# Shaping a minibinder against a diphosphohydrolase domain protein

The target was a dATP/dGTP diphosphohydrolase N-terminal domain-containing protein from an Actinomycetota bacterium. Its binding site combined exposed strands, a loop bearing histidine and arginine, and a neighbouring tryptophan-rich surface that included part of a helix.

Target sequence, possibly a single domain: MPEYGYTVIKKQIIYDDPKARRKFLSGKPDDYRGFEKHRKPHQSKSNPQLGYYWGLLVLEVTKALKALGWTVTVGRHRTSFEREWNQDDTHEWLKHNGARVGDAGENVTLSEHDLEQCSKFITNVLWICEHWLKMDIEKLKAKQPKEKDNE

Starting minibinder, 70 residues: MKVMVMMRDKDGNPRMLAVDADESLEELVQDVKRLLRMGEGKADEVFPVEGFTEEEGEEIARRVFELNYQ

Predicted complex (target, then binder):
Amino acid sequence: MPEYGYTVIKKQIIYDDPKARRKFLSGKPDDYRGFEKHRKPHQSKSNPQLGYYWGLLVLEVTKALKALGWTVTVGRHRTSFEREWNQDDTHEWLKHNGARVGDAGENVTLSEHDLEQCSKFITNVLWICEHWLKMDIEKLKAKQPKEKDNE
Amino acid sequence: MKVMVMMRDKDGNPRMLAVDADESLEELVQDVKRLLRMGEGKADEVFPVEGFTEEEGEEIARRVFELNYQ
Repeated sequence: MPEYGYTVIKKQIIYDDPKARRKFLSGKPDDYRGFEKHRKPHQSKSNPQLGYYWGLLVLEVTKALKALGWTVTVGRHRTSFEREWNQDDTHEWLKHNGARVGDAGENVTLSEHDLEQCSKFITNVLWICEHWLKMDIEKLKAKQPKEKDNE
Repeated sequence: MKVMVMMRDKDGNPRMLAVDADESLEELVQDVKRLLRMGEGKADEVFPVEGFTEEEGEEIARRVFELNYQ
């Protein structure tokens, strides 16, 4: 039975791995009937750092990059057009760079189940926010889930 | 096959290229090349996003970075 961890932010469920949940649902017919159980996770079955990443960091970095004028040029078949920077673009940018730069070093992976790797990745993302984007790191850290809340 | 490329344009401003191709790495490289030349820019980072084997992802990154020296 699949389990999908989440964090509630601003009265919305933010899933730790939304792609996995969408893949599960894509395999179901339109009239599929099921139910969900919602429970407080054991520490080994939830990673609130992913909720922090998707629910806060991605959103705030997206705002910062848009304010800097970052855009996307989409290219296909010898044509191109411009579109606005969005949250998915931010995720790809952070996933690439958070794996490679910052205080937690290189070869770091955004992971739902490896809490140490996820913590290292968040450390690198915060480093990028501070040193590359000049964001108010103390405000961002103040909203970070604490280990005491997971005990 | 989809690749994203962070480039700097002629004024030094960063911009993301999101390039998609249906048939081949060669088509993808040619479209990236066209966009880099239009912006008179250089590729800073290459992100193989979707549709690549590990080897193909390494190849597209190498080929895109090589465009900086042509």

All structures and binding outcomes here were predicted, with no laboratory measurements behind them. Mutations were made only in the binder, and every residue mentioned with a number of 70 or above belongs to the target.

## The target's loop and helix

Round 1 made D31H+E45G. Binder D31 had hydrogen-bonded to the backbone of target H77 and R78, while E45 lay against H96 and bonded to N97. Predicted affinity appeared far lower than the starting design's. The variant could not be placed reliably, so disruption of these polar contacts was only a possible cause.

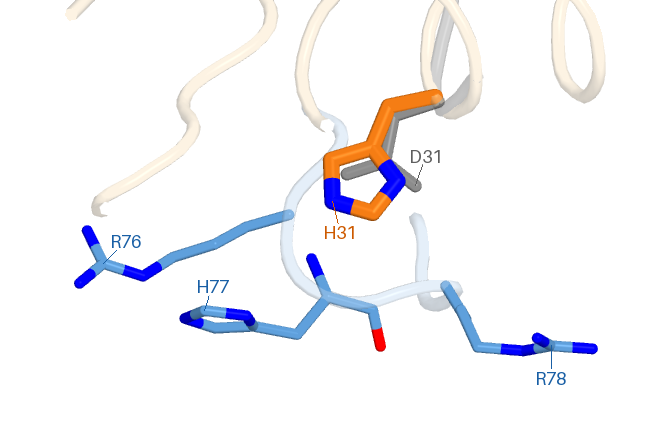
D31H overlaid on the earlier pose near target R76, H77 and R78, with the old side chain gray, the new one orange and target residues blue. Here and below, any dashes link polar atoms that lie close in one sampled model; the discussion ignores those that don't recur across predictions.

Round 2 made P14M+E45Q, again on the starting design. P14 had rested on target W70, and E45 had contacted H96 and N97. With these mutations, computed binding rose sharply, and the variant became the best design so far. M14 stayed on W70, Q45 hydrogen-bonded to W93 and N97, and binder M6 reached W93. A neutral amide may have suited this aromatic surface better than a charge, although neither mutation was tested alone.

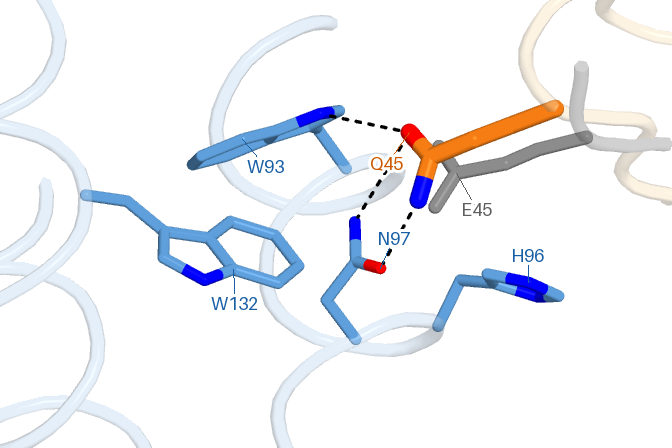
E45Q beside target W93, H96, N97 and W132.

Round 3 tried N13K+D31E. N13 had no lasting target contact, and D31 bonded to the H77 backbone. The binder was predicted to bind about equally well, and the pair was not kept. K13 remained free, while E31 lay against R78 and bonded to its backbone, apparently trading one loop contact for another.

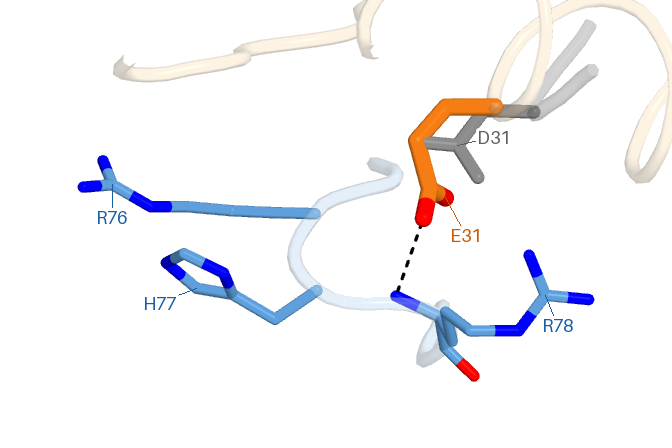
D31E beside target R76, H77 and R78.

Round 4 introduced M4E+E27Q. M4 had packed against target E92, and E27 had hydrogen-bonded to H77. By the model's reckoning, this was a far weaker binder than the best design so far. E4 put a negative charge near E92, and Q27 only grazed H77. Repulsion and the lost bond may both have contributed.

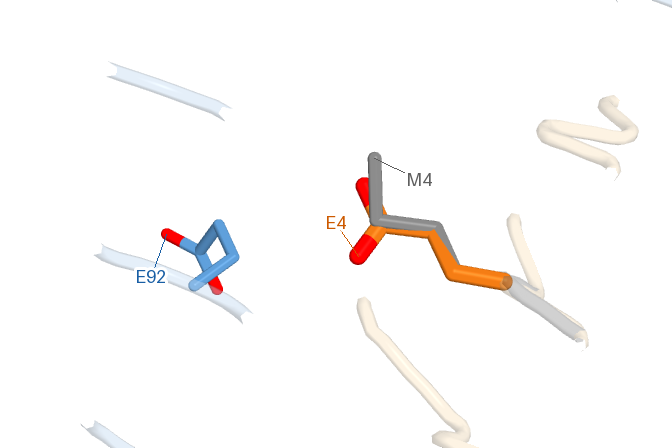
M4E beside target E92, with the old binder overlaid on the new pose.

Round 5 made V19T+F47T. V19 had scarcely met target G75, whereas F47 lay across E92, W93 and H96. The prediction was for much worse binding. T19 bonded to the G75 backbone and T47 to H96, but the ring's broad packing disappeared, as did binder D20's backbone bond to G75. The new hydrogen bonds probably could not repay those losses.

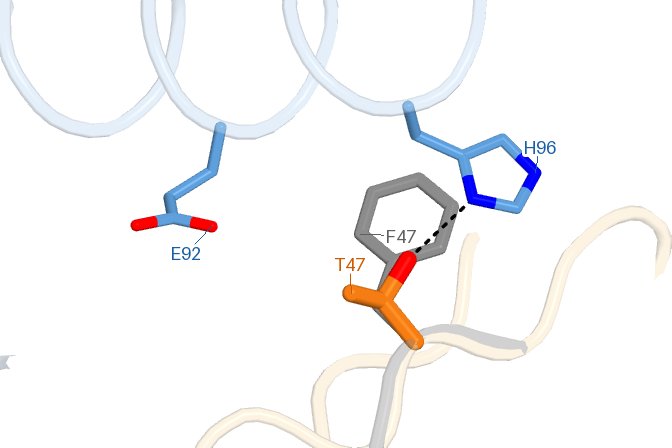
F47T beside target E92 and H96, with the old binder overlaid on the new pose.

## The strand edge and its flanks

Round 6 tested V19N+D22S. V19 had brushed target G75, while D22 formed a salt bridge with R76 and a hydrogen bond with H77. With this pair, the hold on the target was expected to weaken greatly. N19 remained marginal, S22 made no stable contact, and D20 again lost its bond to G75. Removing the acid opposite R76 was a plausible cause, but so was placing a polar residue at 19, as in round 5.

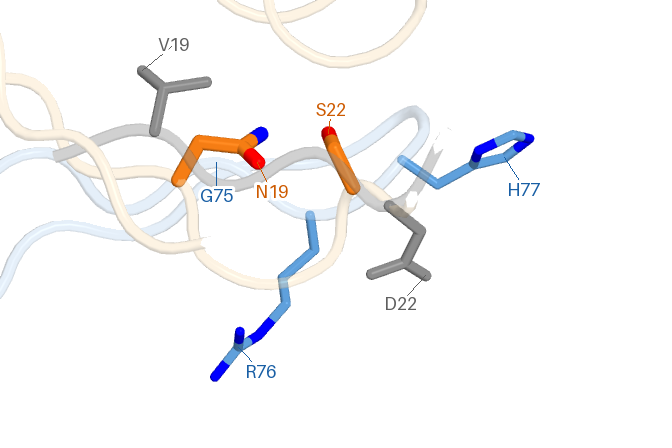
V19N+D22S beside target G75, R76 and H77.

Round 7 combined M6I+A18I+D20E. M6 had touched target W70, W85 and W93, A18 had paired backbones with T73 and G75, and D20 with G75. Modelled affinity seemed about the same, and the mutations were set aside. I6 lost W85, I18 added packing against V72 and V74, and E20 formed a salt bridge with R76. Gains and losses may have cancelled.

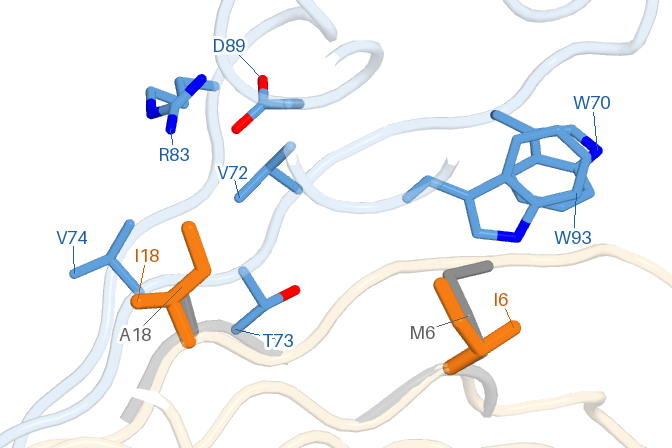
M6I+A18I among target W70, V72, T73, V74, R83, D89 and W93.

Round 8 made R15I+L35N. R15 had lightly touched target T71, V72, T73 and E82, and L35 had rested on T73. With these changes, predicted binding went down. I15 only skimmed T71 and T73, and N35 made glancing contacts with T73, G75 and S80. Losing leucine's packing, or the positive charge near E82, could have been responsible.

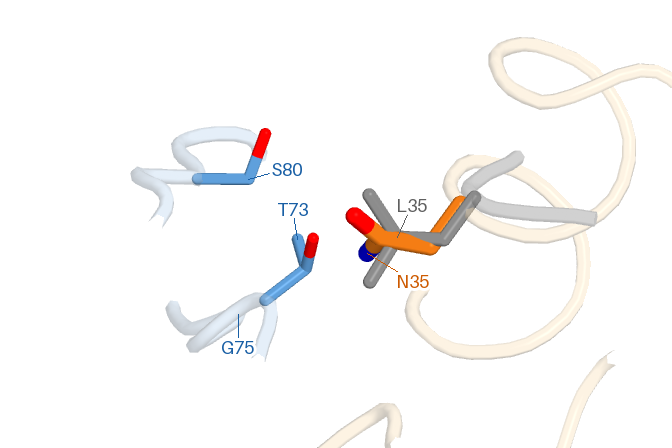
L35N beside target T73, G75 and S80.

Round 9 tried L17M+L35M, replacing leucines that both lay against target T73. The binder was predicted to bind far worse. M17 nearly lost T73, although M35 contacted T73 and G75. Binder D31 also lost its bond to H77, and R34 approached the like-charged R78. The flexible methionines may have shifted the binder's helix against the target loop.

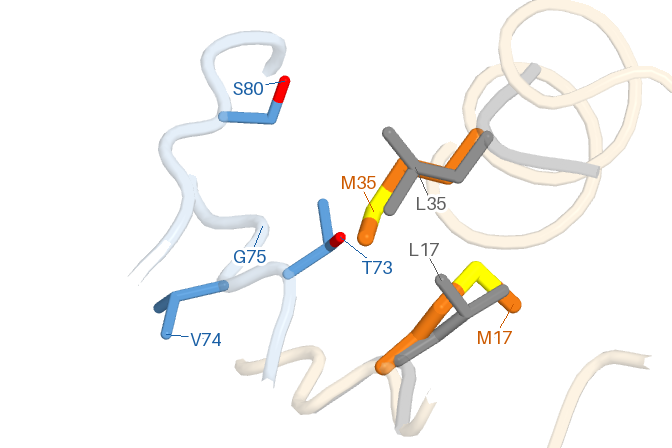
L17M+L35M beside target T73, V74, G75 and S80.

Round 10 combined N13K+D31E+R34W. N13 had been free of the target, D31 had bonded to the H77 backbone, and R34 had leaned on R78. The model judged this about as good a binder as the best design so far, and it was not adopted. E31 formed a salt bridge with R78, and W34 spread over R78, T79 and S80, while binder L35 lost its packing on T73. The contacts did not explain the lack of benefit.

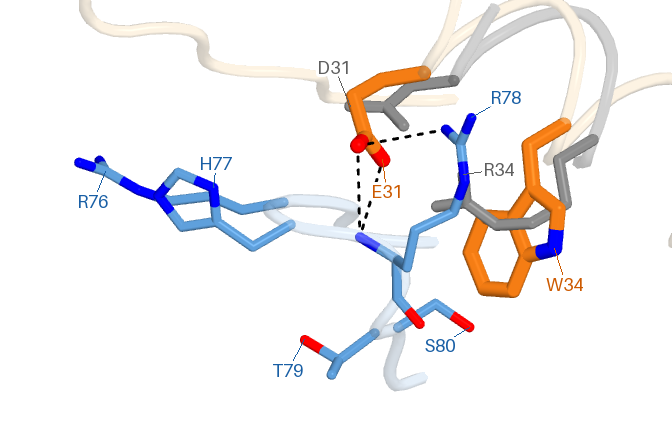
D31E+R34W beside target R76, H77, R78, T79 and S80.

## The tryptophan surface and the strand faces

Round 11 made M14K+Q45E. M14 had rested on target W70, and Q45 had bonded to W93 and N97. Here the prediction was for worse binding. K14 still met W70, but E45 bonded only to N97, and binder M6 lost W93. This mirrored round 2 and suggested a preference for glutamine at 45, although position 14 had again changed too.

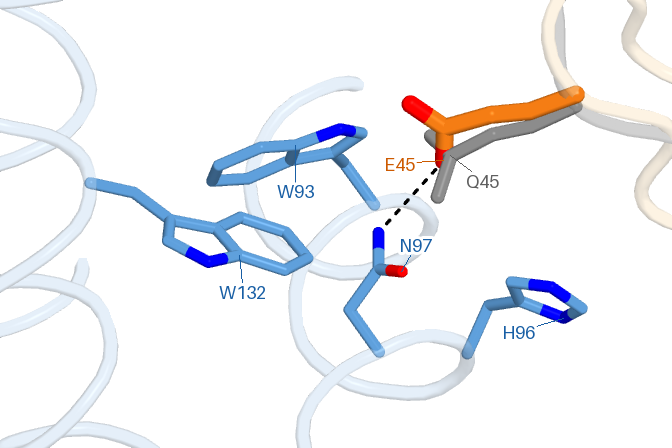
Q45E beside target W93, H96, N97 and W132.

Round 12 introduced A18I+R34W+G39Y. A18 had paired backbones with target T73 and G75, R34 had leaned on R78, and G39 had no stable contact. With these mutations, the hold on the target was expected to strengthen, and the variant became the best design so far. I18 added packing against V72, W34 covered R78, T79 and S80, and Y39 lay on T73 and hydrogen-bonded to T73 and E82. Binder R15 also engaged T71 and T73, and D31 gained a salt bridge with R78. Since A18I and R34W had each appeared in neutral variants, Y39 was a plausible contributor, but its effect was never isolated.

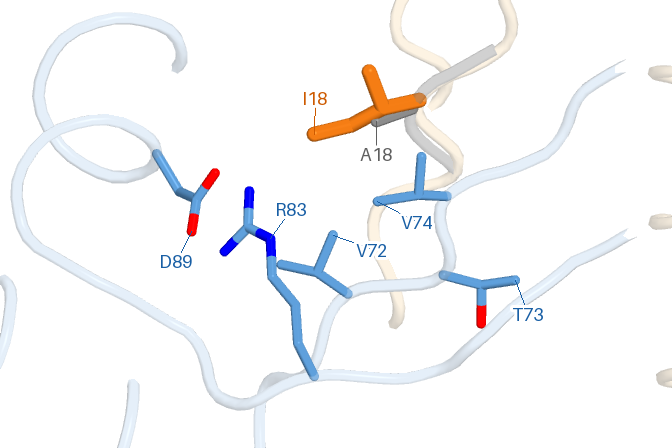
A18I among target V72, T73, V74, R83 and D89.

Round 13 tested R15W+W34Q on that design. R15 had contacted target T71, V72 and T73 and formed a salt bridge with E82, while W34 covered R78 through S80. Computed affinity appeared far lower. W15 lay against T71 and E82 without arginine's hydrogen bonds or salt bridge, and Q34 offered only a bond to the R78 backbone. The polar network and the aromatic cover may both have mattered.

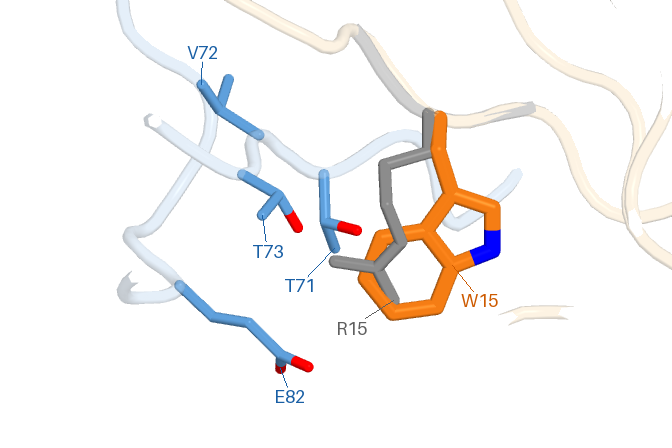
R15W beside target T71, V72, T73 and E82.

Round 14 made M14L+D31S+L35E. M14 had touched target W70, D31 had held the loop backbone and the charge of R78, and L35 had skimmed T73, G75 and S80. With these changes, predicted binding fell steeply. L14 kept W70 and E35 remained peripheral, but S31 merely brushed H77. Losing the acidic anchor on the loop was a likely cost.

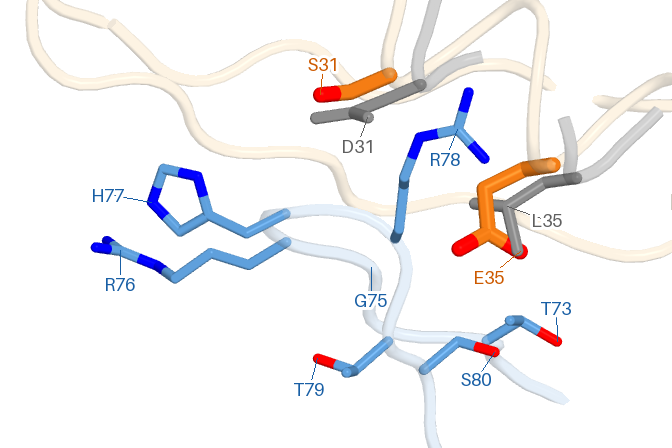
D31S+L35E beside target T73, G75, R76, H77, R78, T79 and S80.

Round 15 combined M6K+E27R+Y39T. M6 had nestled among target W70, W85 and W93, E27 had grazed H77, and Y39 had bonded to T73 and E82. The binder was predicted to bind much more poorly. K6 retained only W70, and neither R27 nor T39 made lasting contact. Lysine's charge probably suited the nonpolar cluster poorly, and threonine seemed too short to replace tyrosine.

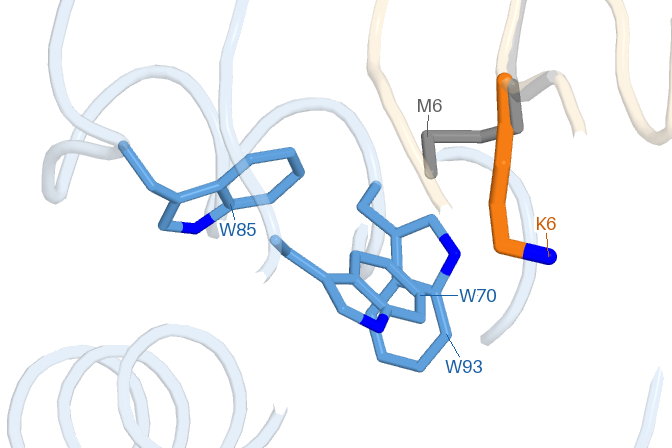
M6K beside target W70, W85 and W93.

Round 16 tried I18E+L35V. I18 had packed against target V72 while pairing backbones with T73 and G75, and L35 had made only glancing contacts. By the model's estimate, this was a far weaker binder. V35 stayed marginal. E18 kept the backbone bonds and gained a salt bridge with R83, but sat near the negative D89. Repulsion and the cost of stripping water from a charge may have outweighed the bridge.

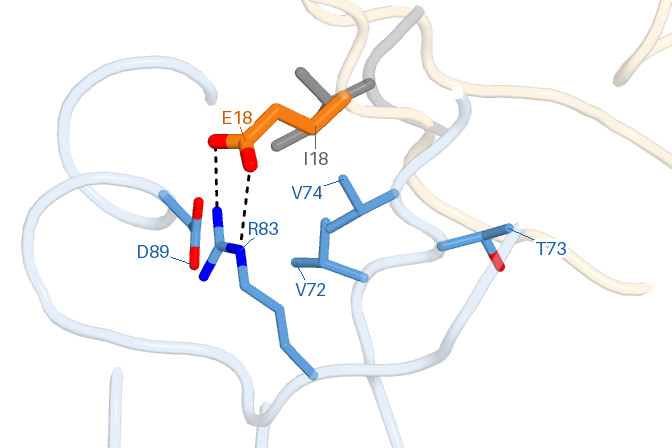
I18E among target V72, T73, V74, R83 and D89.

Round 17 made E27K+D31N+Y39M. E27 had grazed target H77, D31 had gripped H77 and R78, and Y39 had bonded to T73 and E82. The prediction was for far worse binding. K27 and N31 scarcely reached H77, and M39 touched T73 without hydrogen bonds. Similar size apparently could not substitute for aspartate's charge, nor packing for tyrosine's hydroxyl.

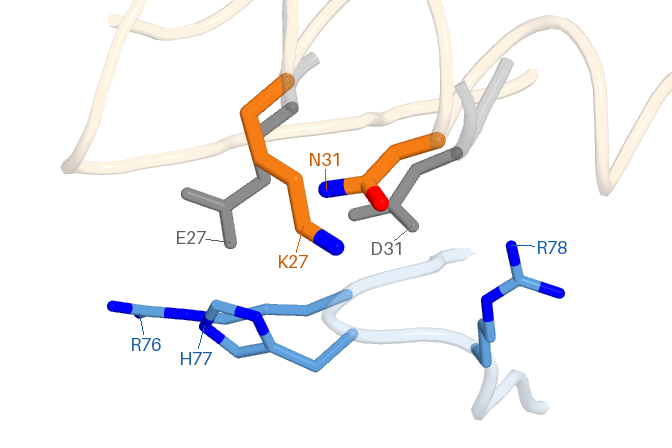
E27K+D31N beside target R76, H77 and R78.

## The whole interface

The best design overall came from round 12. It carried P14M+A18I+R34W+G39Y+E45Q and was predicted to bind far better than the start.

Final sequence: MKVMVMMRDKDGNMRMLIVDADESLEELVQDVKWLLRMYEGKADQVFPVEGFTEEEGEEIARRVFELNYQ

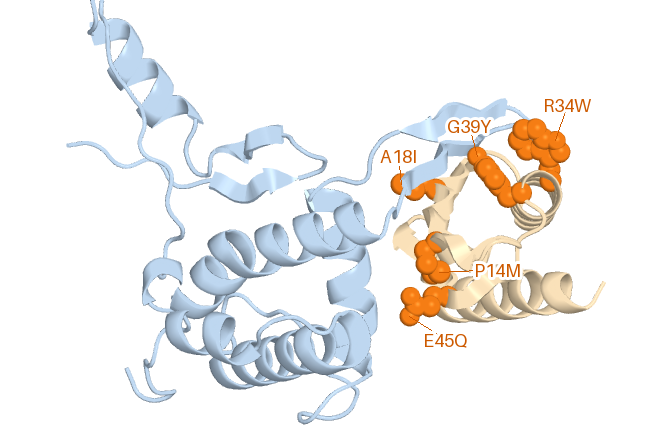
The final complex, with the target pale blue, the binder pale orange and side chains that differ from the start as orange spheres.

The predictions favored a binder whose backbone at positions 16, 18 and 20 paired with the target strand at T71, T73 and G75. Around that pairing, they favored nonpolar packing: M6 and M14 against the target's tryptophans, I18 against V72, and F47 against W93 and H96, with neutral Q45 bonding nearby. R15 and Y39 suited the polar patch around target T73 and E82. The basic loop region was best met by acids at 22 and 31, and it accommodated W34.

Because mutations always came in groups, each preference remained an inference. The predictions argued against acids at 4 or 18 near target carboxylates, lysine at 6, polar residues at 19, small side chains at 47, replacing L35, and removing the negative charge at 22 or 31.